# Nanobody variants against a stress-response A/B barrel protein

The target is a stress-response A/B barrel domain-containing protein from Micrococcales.

Target sequence: MSLRHIVLWRLDADDADTRALHAEELRTRLEGLQDVIPEIDSIQVGPNVAFPGANWDVALVSEFADAEALERYIVHPAHQEVVEFVRSVTKDRAAIDVPL

Starting nanobody (VHH), with residues numbered sequentially along each chain: EVQLLESGGGEVQPGGSLRLSCAASGFTFGDYIMSWYRQAPGKQREWVSTISSLGPTGYAESVKGRFTISRDNAKNTLYLQMSSLRAEDTAVYYCAKENYGYNGPRSIADERYWGQGTLVTVKP

Here is the predicted structure of the unmutated complex.
């Protein structure tokens, strides 16, 4: 069963310029995984543009053929490198996996 | 409390083999993604291998084909079978409980737990 993997983050930095740099780095690193992880059917990452302070800061929306494909993505070495960066720039995470 | 206790390290000749074990307690072991990391002197800790709660495994390119991660959920034990060891594999090896996975809760707090490590020395 195909699924959509959605992740929300709150950025750790308080400074607006640093927050923007980290959001862009998240986008670049995460979207770049599609070039090396064939399990990713689609992936888009972007910053929140409405209701600052009320909404989460960055979202990832991605699609996988099934749960096993998602797990192969999770354990992939390229993803593991990006996770270490994600941990260094974010303070909160929420996720949901929904059927397509 | 989460406890991770690594064992099985030691000295070995190049080309040799070692099997590392990590005894885990204080959590539902089968629900969590588990990893091995290593830290060579003067270097940053680096990812070695990860095994998911559902079975899929991943390896750093430098160890792929030489190392095998496995788990025994009945014994709450994580393993790393290392073969064809090289001098560059010399490091303290750490077991890690990851804070994400399918079968268990994902923590909002980023609390990855580490063992104390076991030293692997590959003689020159």
């Amino acid at each position: 069963m195909s699924l959509r993997h959605i992740v929300l983050w709150r950025l750790d930095a308080d400074d607006a310029d640093t927050r923007a740099l980290h959001a862009e780095e998240l986008r670049t690193r995460l979207e770049g995984l599609q070039d090396v992880i064939p399990e990713i059917d689609s992936i888009q990452v972007g910053p929140n543009v409405a209701f600052p302070g009320a909404n989460w800061d960055v979202a990832l929306v991605s699609e996988f053929a099934d749960a096993e494909a998602l797990e192969r993505y999770i354990v992939h070495p390229a993803h593991q490198e990006v996770v270490e960066f994600v941990r260094s720039v974010t303070k909160d995470r929420a996720a949901i996996d929904v059927p397509l | 409390e989460v406890q991770l206790l690594e064992s099985g390290g030691g000295e070995v000749q190049p080309g040799g083999s070692l099997r590392l074990s990590c005894a885990a307690s204080g959590f539902t072991f089968g629900d969590y993604i588990m990893s091995w990391y290593r830290q060579a002197p003067g270097k940053q800790r680096e990812w070695v291998s990860t095994i998911s709660s559902l079975g899929p495994t991943g390896y750093a390119e430098s160890v792929k084909g030489r190392f095998t991660i496995s788990r025994d959920n009945a014994k709450n034990t994580l393993y790393l079978q290392m073969s064809s060891l090289r001098a560059e594999d010399t490091a303290v090896y750490y077991c890690a409980k990851e804070n994400y996975g399918y079968n268990g809760p994902r923590s909002i707090a980023d609390e990855r737990y580490w063992g104390q490590g076991t030293l692997v020395t590959v003689k020159p």

All structures and outcomes described here are computed predictions, and none has been measured.

## The edges of CDR3 and CDR2

Round 1 introduces Glu98→Thr/Ile108→Tyr into the binder's CDR3, where Glu98 forms a salt bridge with target Arg87 and Ile108 grazes target Asp92. Predicted binding is essentially unchanged, and the starting design remains the baseline. In a shifted pose, Thr98 has no stable partner, while Tyr108 hydrogen-bonds to target Thr90 and rests against Thr90 and Lys91. These gains may offset the lost salt bridge.

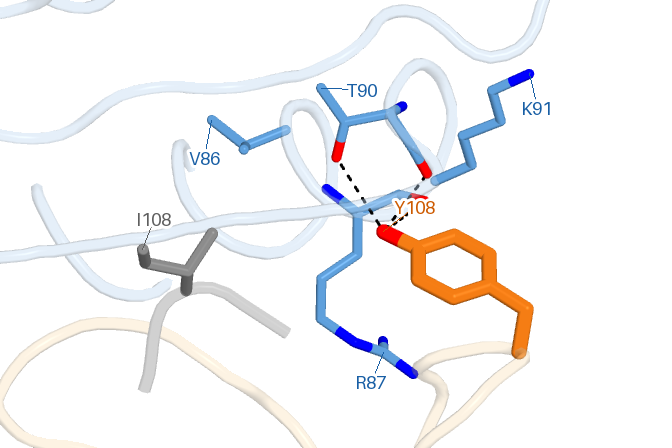
Ile108→Tyr near target Thr90 and Lys91, with the earlier binder overlaid on the new pose, the old side chain gray, the new one orange and target residues blue. Each close-up shows one of several predicted models, with close polar atoms joined by dashes; some don't hold up in repeat predictions, and the text doesn't count them.

Round 2 tests Thr57→Leu at a CDR2 position that only brushes target Val75. The calculation disfavors the mutation. The variant cannot be placed reliably, so its contacts are unknown, but there may be little room for a larger side chain beside this target helix.

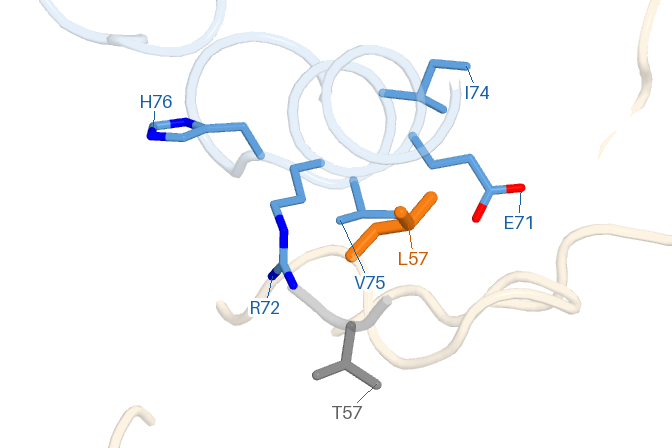
Thr57→Leu, overlaid on the baseline pose, near target Ile74, Val75 and His76.

Round 3 combines Gly58→Ala/Tyr102→Glu. Gly58 in CDR2 lies at the margin of target Val75, and Tyr102 in CDR3 just reaches target Asp97. By the model, this variant is less likely to bind. No dependable pose emerges, and the cost could come from the added methyl group, the exchange of a ring for a charge, or both.

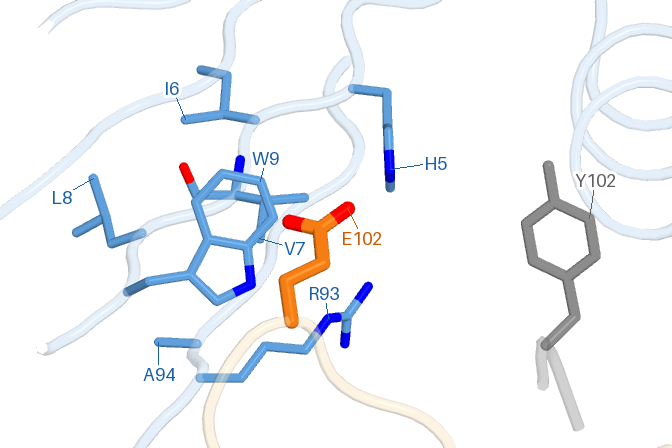
Tyr102→Glu, overlaid on the baseline pose, near target Val7, Trp9 and Arg93.

In round 4, CDR3 receives Arg106→Val/Ile108→Glu. Arg106 sits close to the like-charged target Arg93, and Ile108 has only its glancing contact with target Asp92. Predicted binding is improved, and the pair enters the baseline. Val106 lies against target Thr90, Lys91 and Asp92 and makes a main-chain hydrogen bond with the Lys91 backbone. Binder Tyr102 gains a backbone hydrogen bond to target Arg93, whereas Glu108 makes no lasting contact. Relief of charge repulsion plausibly lets the loop approach the target strand, although neither mutation is tested alone.

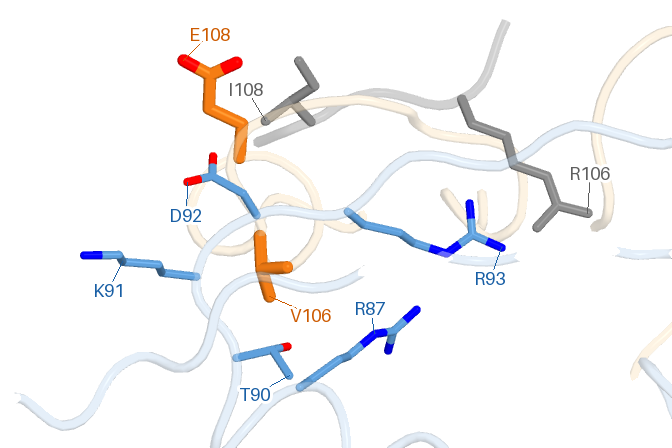
Arg106→Val/Ile108→Glu beside target Thr90 to Arg93, with the earlier binder overlaid on the new pose.

## The helical face around target Glu71 and Val75

Round 5 makes Ser52→Ala in CDR2, where the serine both leans on target Glu71 and hydrogen-bonds to it. The mutation is favored by the calculation and carried forward. Ala52 still touches Glu71, without the hydrogen bond. Elsewhere, binder Tyr100 loses its bond to target Gln80, and binder Arg112 stops packing against target Arg87. The contacts do not explain the gain, but the hydroxyl appears dispensable.

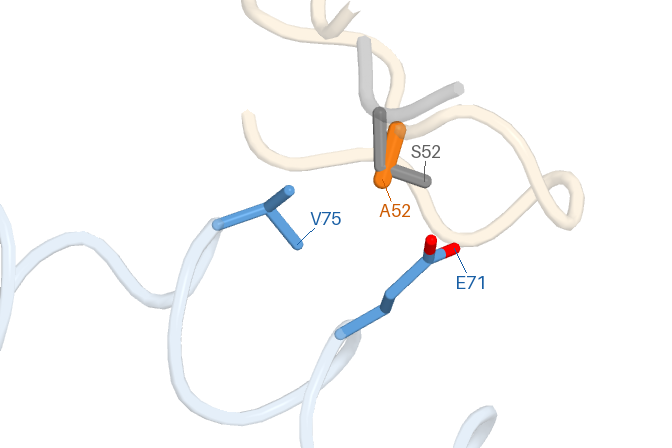
Ser52→Ala beside target Glu71 and Val75.

Round 6 pairs Ser53→Ile/Glu111→Asp. Ser53 in CDR2 hydrogen-bonds to target Glu71 through both backbone and side chain, while Glu111 in CDR3 has no consistent partner. The model rates this variant more likely to bind, and it becomes the baseline. Ile53 keeps only the backbone bond, and Asp111 remains unengaged. No new contact accounts for the result, and neither mutation can be credited separately.

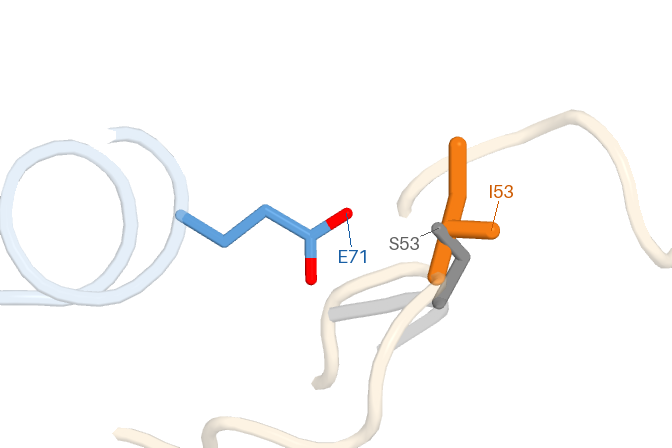
Ser53→Ile next to target Glu71.

Round 7 applies Ala52→Tyr/Tyr100→Glu. Ala52 rests on target Glu71, and Tyr100 in CDR3 covers target Ile74. Predicted binding is sharply reduced, and the model finds no convincing arrangement for the complex. A ring at position 52 may crowd the helix, and a carboxylate at position 100 would be a poor partner for nonpolar Ile74.

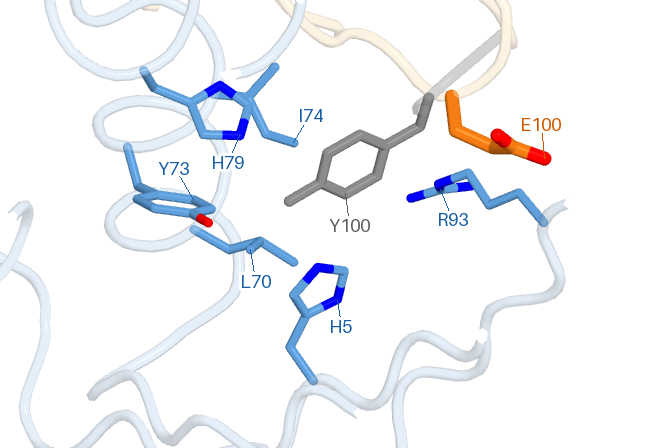
Tyr100→Glu, overlaid on the baseline pose, near target Leu70, Tyr73 and Ile74.

Round 8 examines Thr50→Arg, replacing a CDR2 residue that sits against target Val75. The calculation has no clear preference, so Thr50 stays. Arg50 preserves the Val75 contact and adds hydrogen bonds to target Gln80 and the backbone of target Ile74. The cost of ordering and desolvating a long, charged side chain may cancel their benefit.

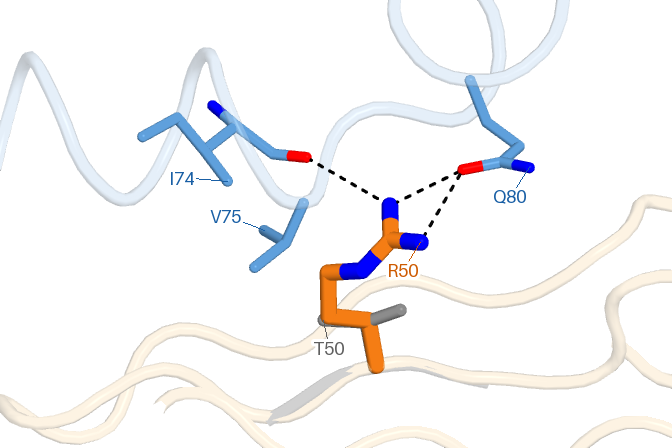
Thr50→Arg with target Ile74, Val75 and Gln80.

## The target strand and its neighboring helices

Round 9 introduces Tyr59→Pro/Tyr102→Phe. Both tyrosines make only light contact, Tyr59 in CDR2 with target Pro77 and Tyr102 with target Arg93. Predicted binding is about the same, and the baseline is retained. Pro59 remains peripheral, while Phe102 settles against target Val86 and Arg93, and binder Val106 also meets Arg93. The extra packing brings no evident net benefit.

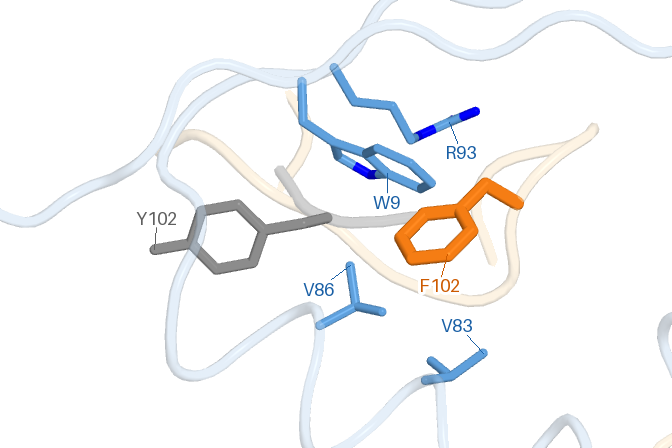
Tyr102→Phe near target Val86 and Arg93, with the earlier binder overlaid on the new pose.

Round 10 returns two CDR3 positions to their starting residues with Glu108→Ile/Asp111→Glu. Neither Glu108 nor Asp111 engages the target steadily. The calculation favors the pair, which joins the baseline. The pose shifts, and Ile108 now lies against target Lys91, with a hydrogen bond between their backbones. Glu111 packs against target Arg87 and forms a salt bridge with it, and binder Arg112 regains its packing there. Glutamate's longer reach and isoleucine's fit to the lysine's aliphatic stem may both help. The same residues made little contact earlier, which suggests that their value depends on the surrounding sequence.

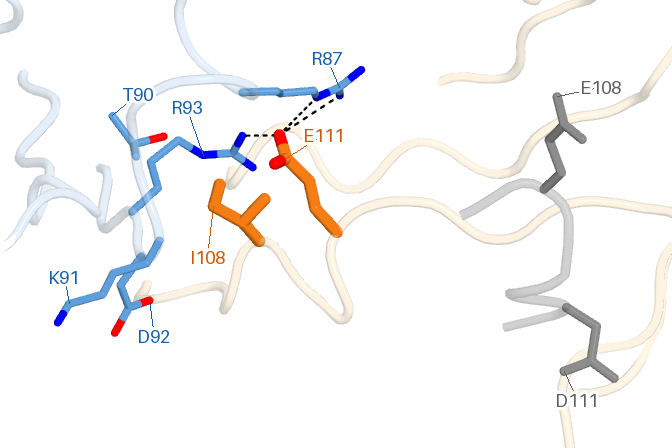
Glu108→Ile/Asp111→Glu near target Arg87 and Lys91, with the earlier binder overlaid on the new pose.

Round 11 tests Gly58→Met/Ser107→Gln. Gly58 skims target Val75, and Ser107 in CDR3 skims target Lys91 and Asp92. The variant is much less likely to bind, by the model. Met58 reaches target Val75, His76 and Pro77 in an altered pose, and Gln107 has no stable contact. Binder Ile33 slides from target Ile74 to Val75, binder Trp47 leaves target Gln80, and binder Arg112 loses its salt bridge with target Glu84. The methionine may make its own contacts by displacing the wider interface, though Gln107 could also contribute.

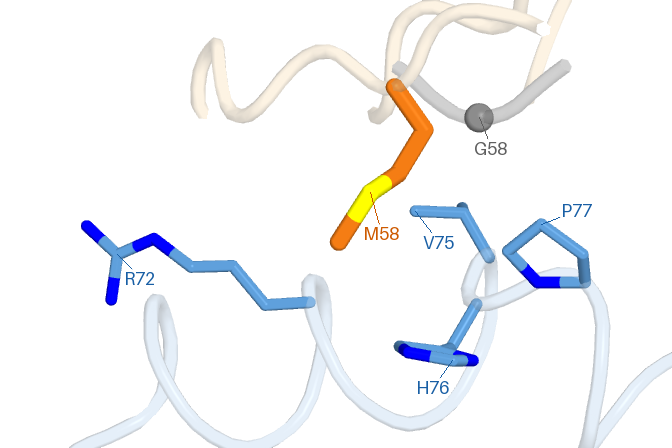
Gly58→Met beside target Val75, His76 and Pro77.

Round 12 makes the single mutation Val106→Ser. In the current baseline, the Val106 backbone hydrogen-bonds to that of target Arg93. Predicted binding is reduced. The pose moves, leaving Ser106 without that bond and only loosely against target Lys91 and Asp92. Binder Tyr102 gains packing with target Arg93, but the salt bridge from binder Arg112 to target Glu84 breaks. Valine's preference for an extended backbone may help align the loop with the strand.

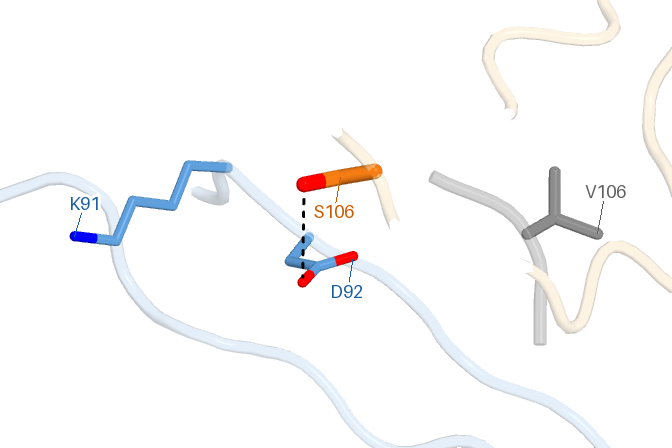
Val106→Ser near target Lys91 and Asp92, with the earlier binder overlaid on the new pose.

In round 13, CDR3 carries Pro105→Tyr/Arg112→Glu. Pro105 rests on target Ala94, while Arg112 pairs with target Glu84 and lies against the like-charged target Arg87. The combination is disfavored by the calculation. Neither new residue holds a contact, and binder Pro56 parts from target Glu68, although binder Tyr37 gains a hydrogen bond to target Arg87. Losing the salt bridge and packing probably outweighs any relief of repulsion.

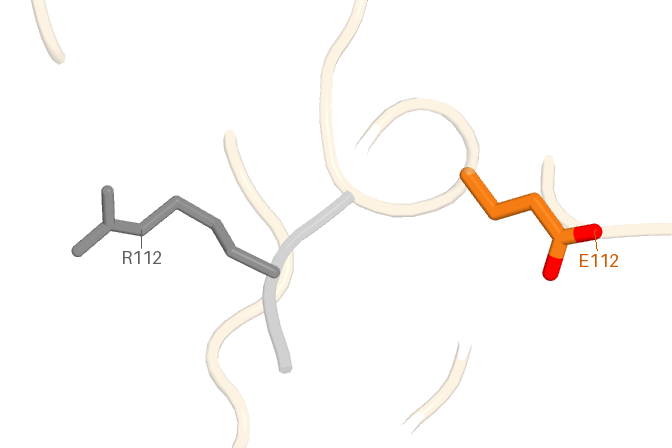
Arg112→Glu, with the earlier binder overlaid on the new pose and no target residue close enough to draw.

## The CDR2 turn and the center of CDR3

Round 14 tries Thr57→Phe, where the threonine makes slight contact with target Val75. The calculation strongly disfavors it and yields no trustworthy pose. Together with the leucine variant, this suggests that bulky hydrophobic groups fit poorly here, or that threonine helps maintain the shape of CDR2.

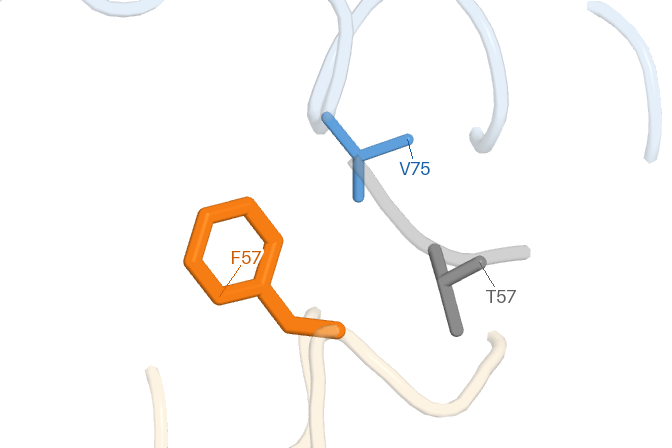
Thr57→Phe beside target Val75.

Round 15 combines Pro56→Phe/Val106→Ser. Pro56 in CDR2 nestles against target Glu68, Glu71 and Arg72, and Val106 has its backbone bond to target Arg93. The model finds this variant less likely to bind. Phe56 touches the same helix residues, while Ser106 loses the bond and only grazes target Asp92 and Arg93. Since Val106→Ser is disfavored alone, it may explain the result, leaving the effect of Phe56 uncertain.

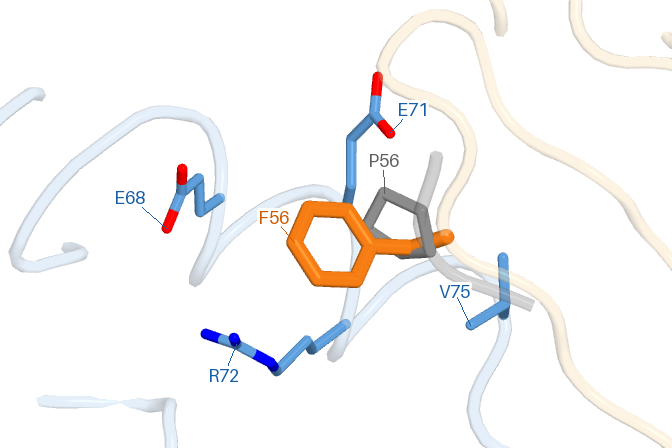
Pro56→Phe with target Glu68, Glu71 and Arg72.

Round 16 places Thr50→His at the binder's contact with target Val75. Predicted binding is greatly reduced, and no reliable pose is obtained. Size alone is an unlikely cause, because arginine is tolerated on an earlier baseline. A rigid ring close to the backbone may be unable to bend away from the helix as a flexible chain can.

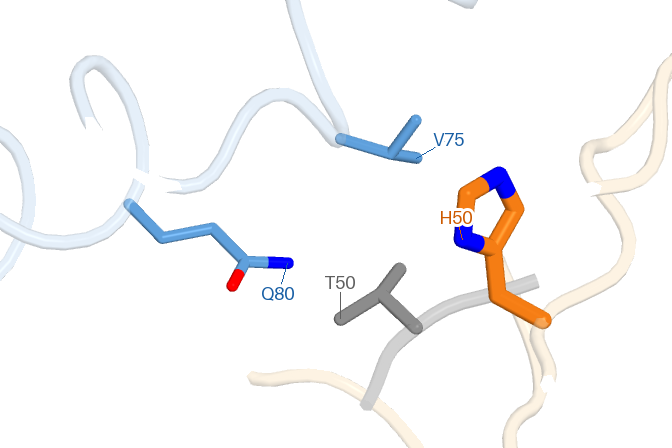
Thr50→His near target Val75 and Gln80.

Round 17 introduces Ile53→Arg/Tyr100→Gln. Ile53 has a backbone hydrogen bond to target Glu71. In this baseline, Tyr100 covers target Ile74, hydrogen-bonds to target Gln80 and makes a backbone hydrogen bond to target Arg93. The calculation disfavors the pair. Arg53 keeps its backbone bond and adds a salt bridge with Glu71, but Gln100 scarcely reaches Ile74 and Arg93. The new charge pair seems insufficient to replace the tyrosine's contacts, although the two effects are not separated.

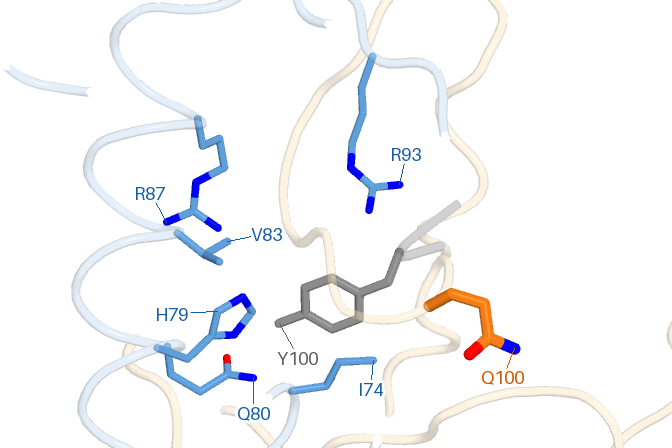
Tyr100→Gln among target Ile74, Gln80 and Arg93.

Round 18 tests Ser107→Tyr at a position on the fringe of target Lys91 and Asp92. Binding is less likely, according to the model. Tyr107 lies against Asp92, and the contacts offer no clear reason for the decline.

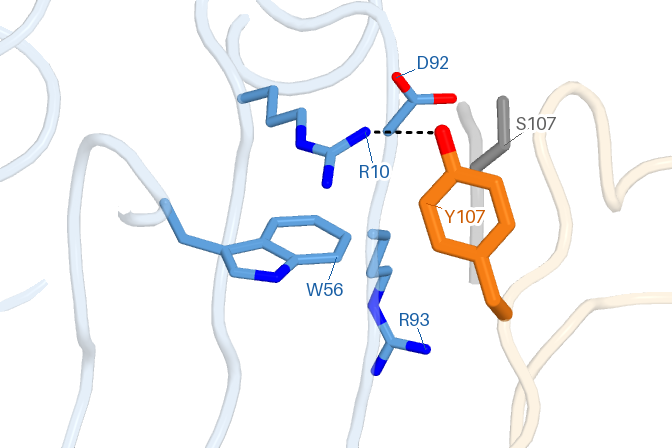
Ser107→Tyr near target Asp92 and Arg93, with the earlier binder overlaid on the new pose.

Round 19 makes Thr50→Tyr/Gly55→Tyr in CDR2, where Thr50 meets target Val75 and Gly55 brushes target Glu71. The pair is strongly disfavored by the calculation, and the binder's placement is unresolved. A ring at position 50 may again be hard to accommodate, and replacing glycine could also strain the turn.

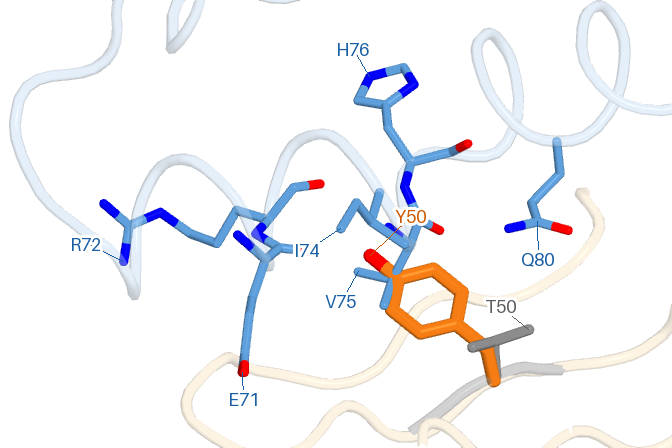
Thr50→Tyr, overlaid on the baseline pose, near target Ile74, Val75 and Gln80.

## The interface as a whole

The best design is the baseline set in round 10, whose predicted binding is greatly improved over the start and whose interface is modelled with confidence. Its net mutations are Ser52→Ala/Ser53→Ile/Arg106→Val.

Final nanobody sequence: EVQLLESGGGEVQPGGSLRLSCAASGFTFGDYIMSWYRQAPGKQREWVSTIAILGPTGYAESVKGRFTISRDNAKNTLYLQMSSLRAEDTAVYYCAKENYGYNGPVSIADERYWGQGTLVTVKP

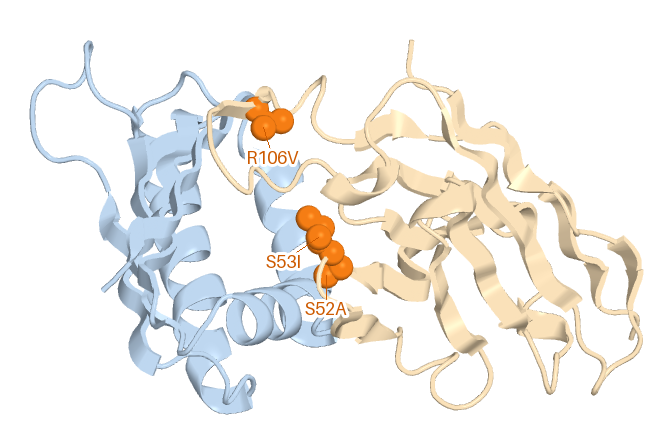
The final complex, with the target pale blue, the binder pale orange and the side chains that differ from the start as orange spheres.

On the target's helical face, the predictions favor compact CDR2 residues backed by larger hydrophobic groups. Binder Ala52, Leu54 and Pro56 gather around target Glu71, which is hydrogen-bonded by binder Tyr102 and the backbones of Ile53 and Leu54. Binder Thr50 meets target Val75, framework Trp47 covers target Pro77 and Gln80, and binder Ile33 and Tyr100 share target Ile74.

Along the target strand, the predictions favor nonpolar, β-branched residues at binder positions 106 and 108, whose backbones pair with target Arg93 and Lys91, respectively. Binder Pro105 rests on target Ala94, and a small residue is preferred at position 107. Nearby, charges are complementary, with binder Glu98 and Glu111 facing target Arg87 and binder Arg112 facing target Glu84.

Single mutations argue against bulky hydrophobic residues at binder position 57, histidine at 50, serine at 106 and tyrosine at 107. With less certainty, paired mutations argue against a positive charge at 106, a ring at 52, and replacing Gly55, Gly58, Tyr100, Pro105 or Arg112. Added contacts often bring no predicted gain, and the model appears to prefer side chains that let the binder engage the helices and the strand together.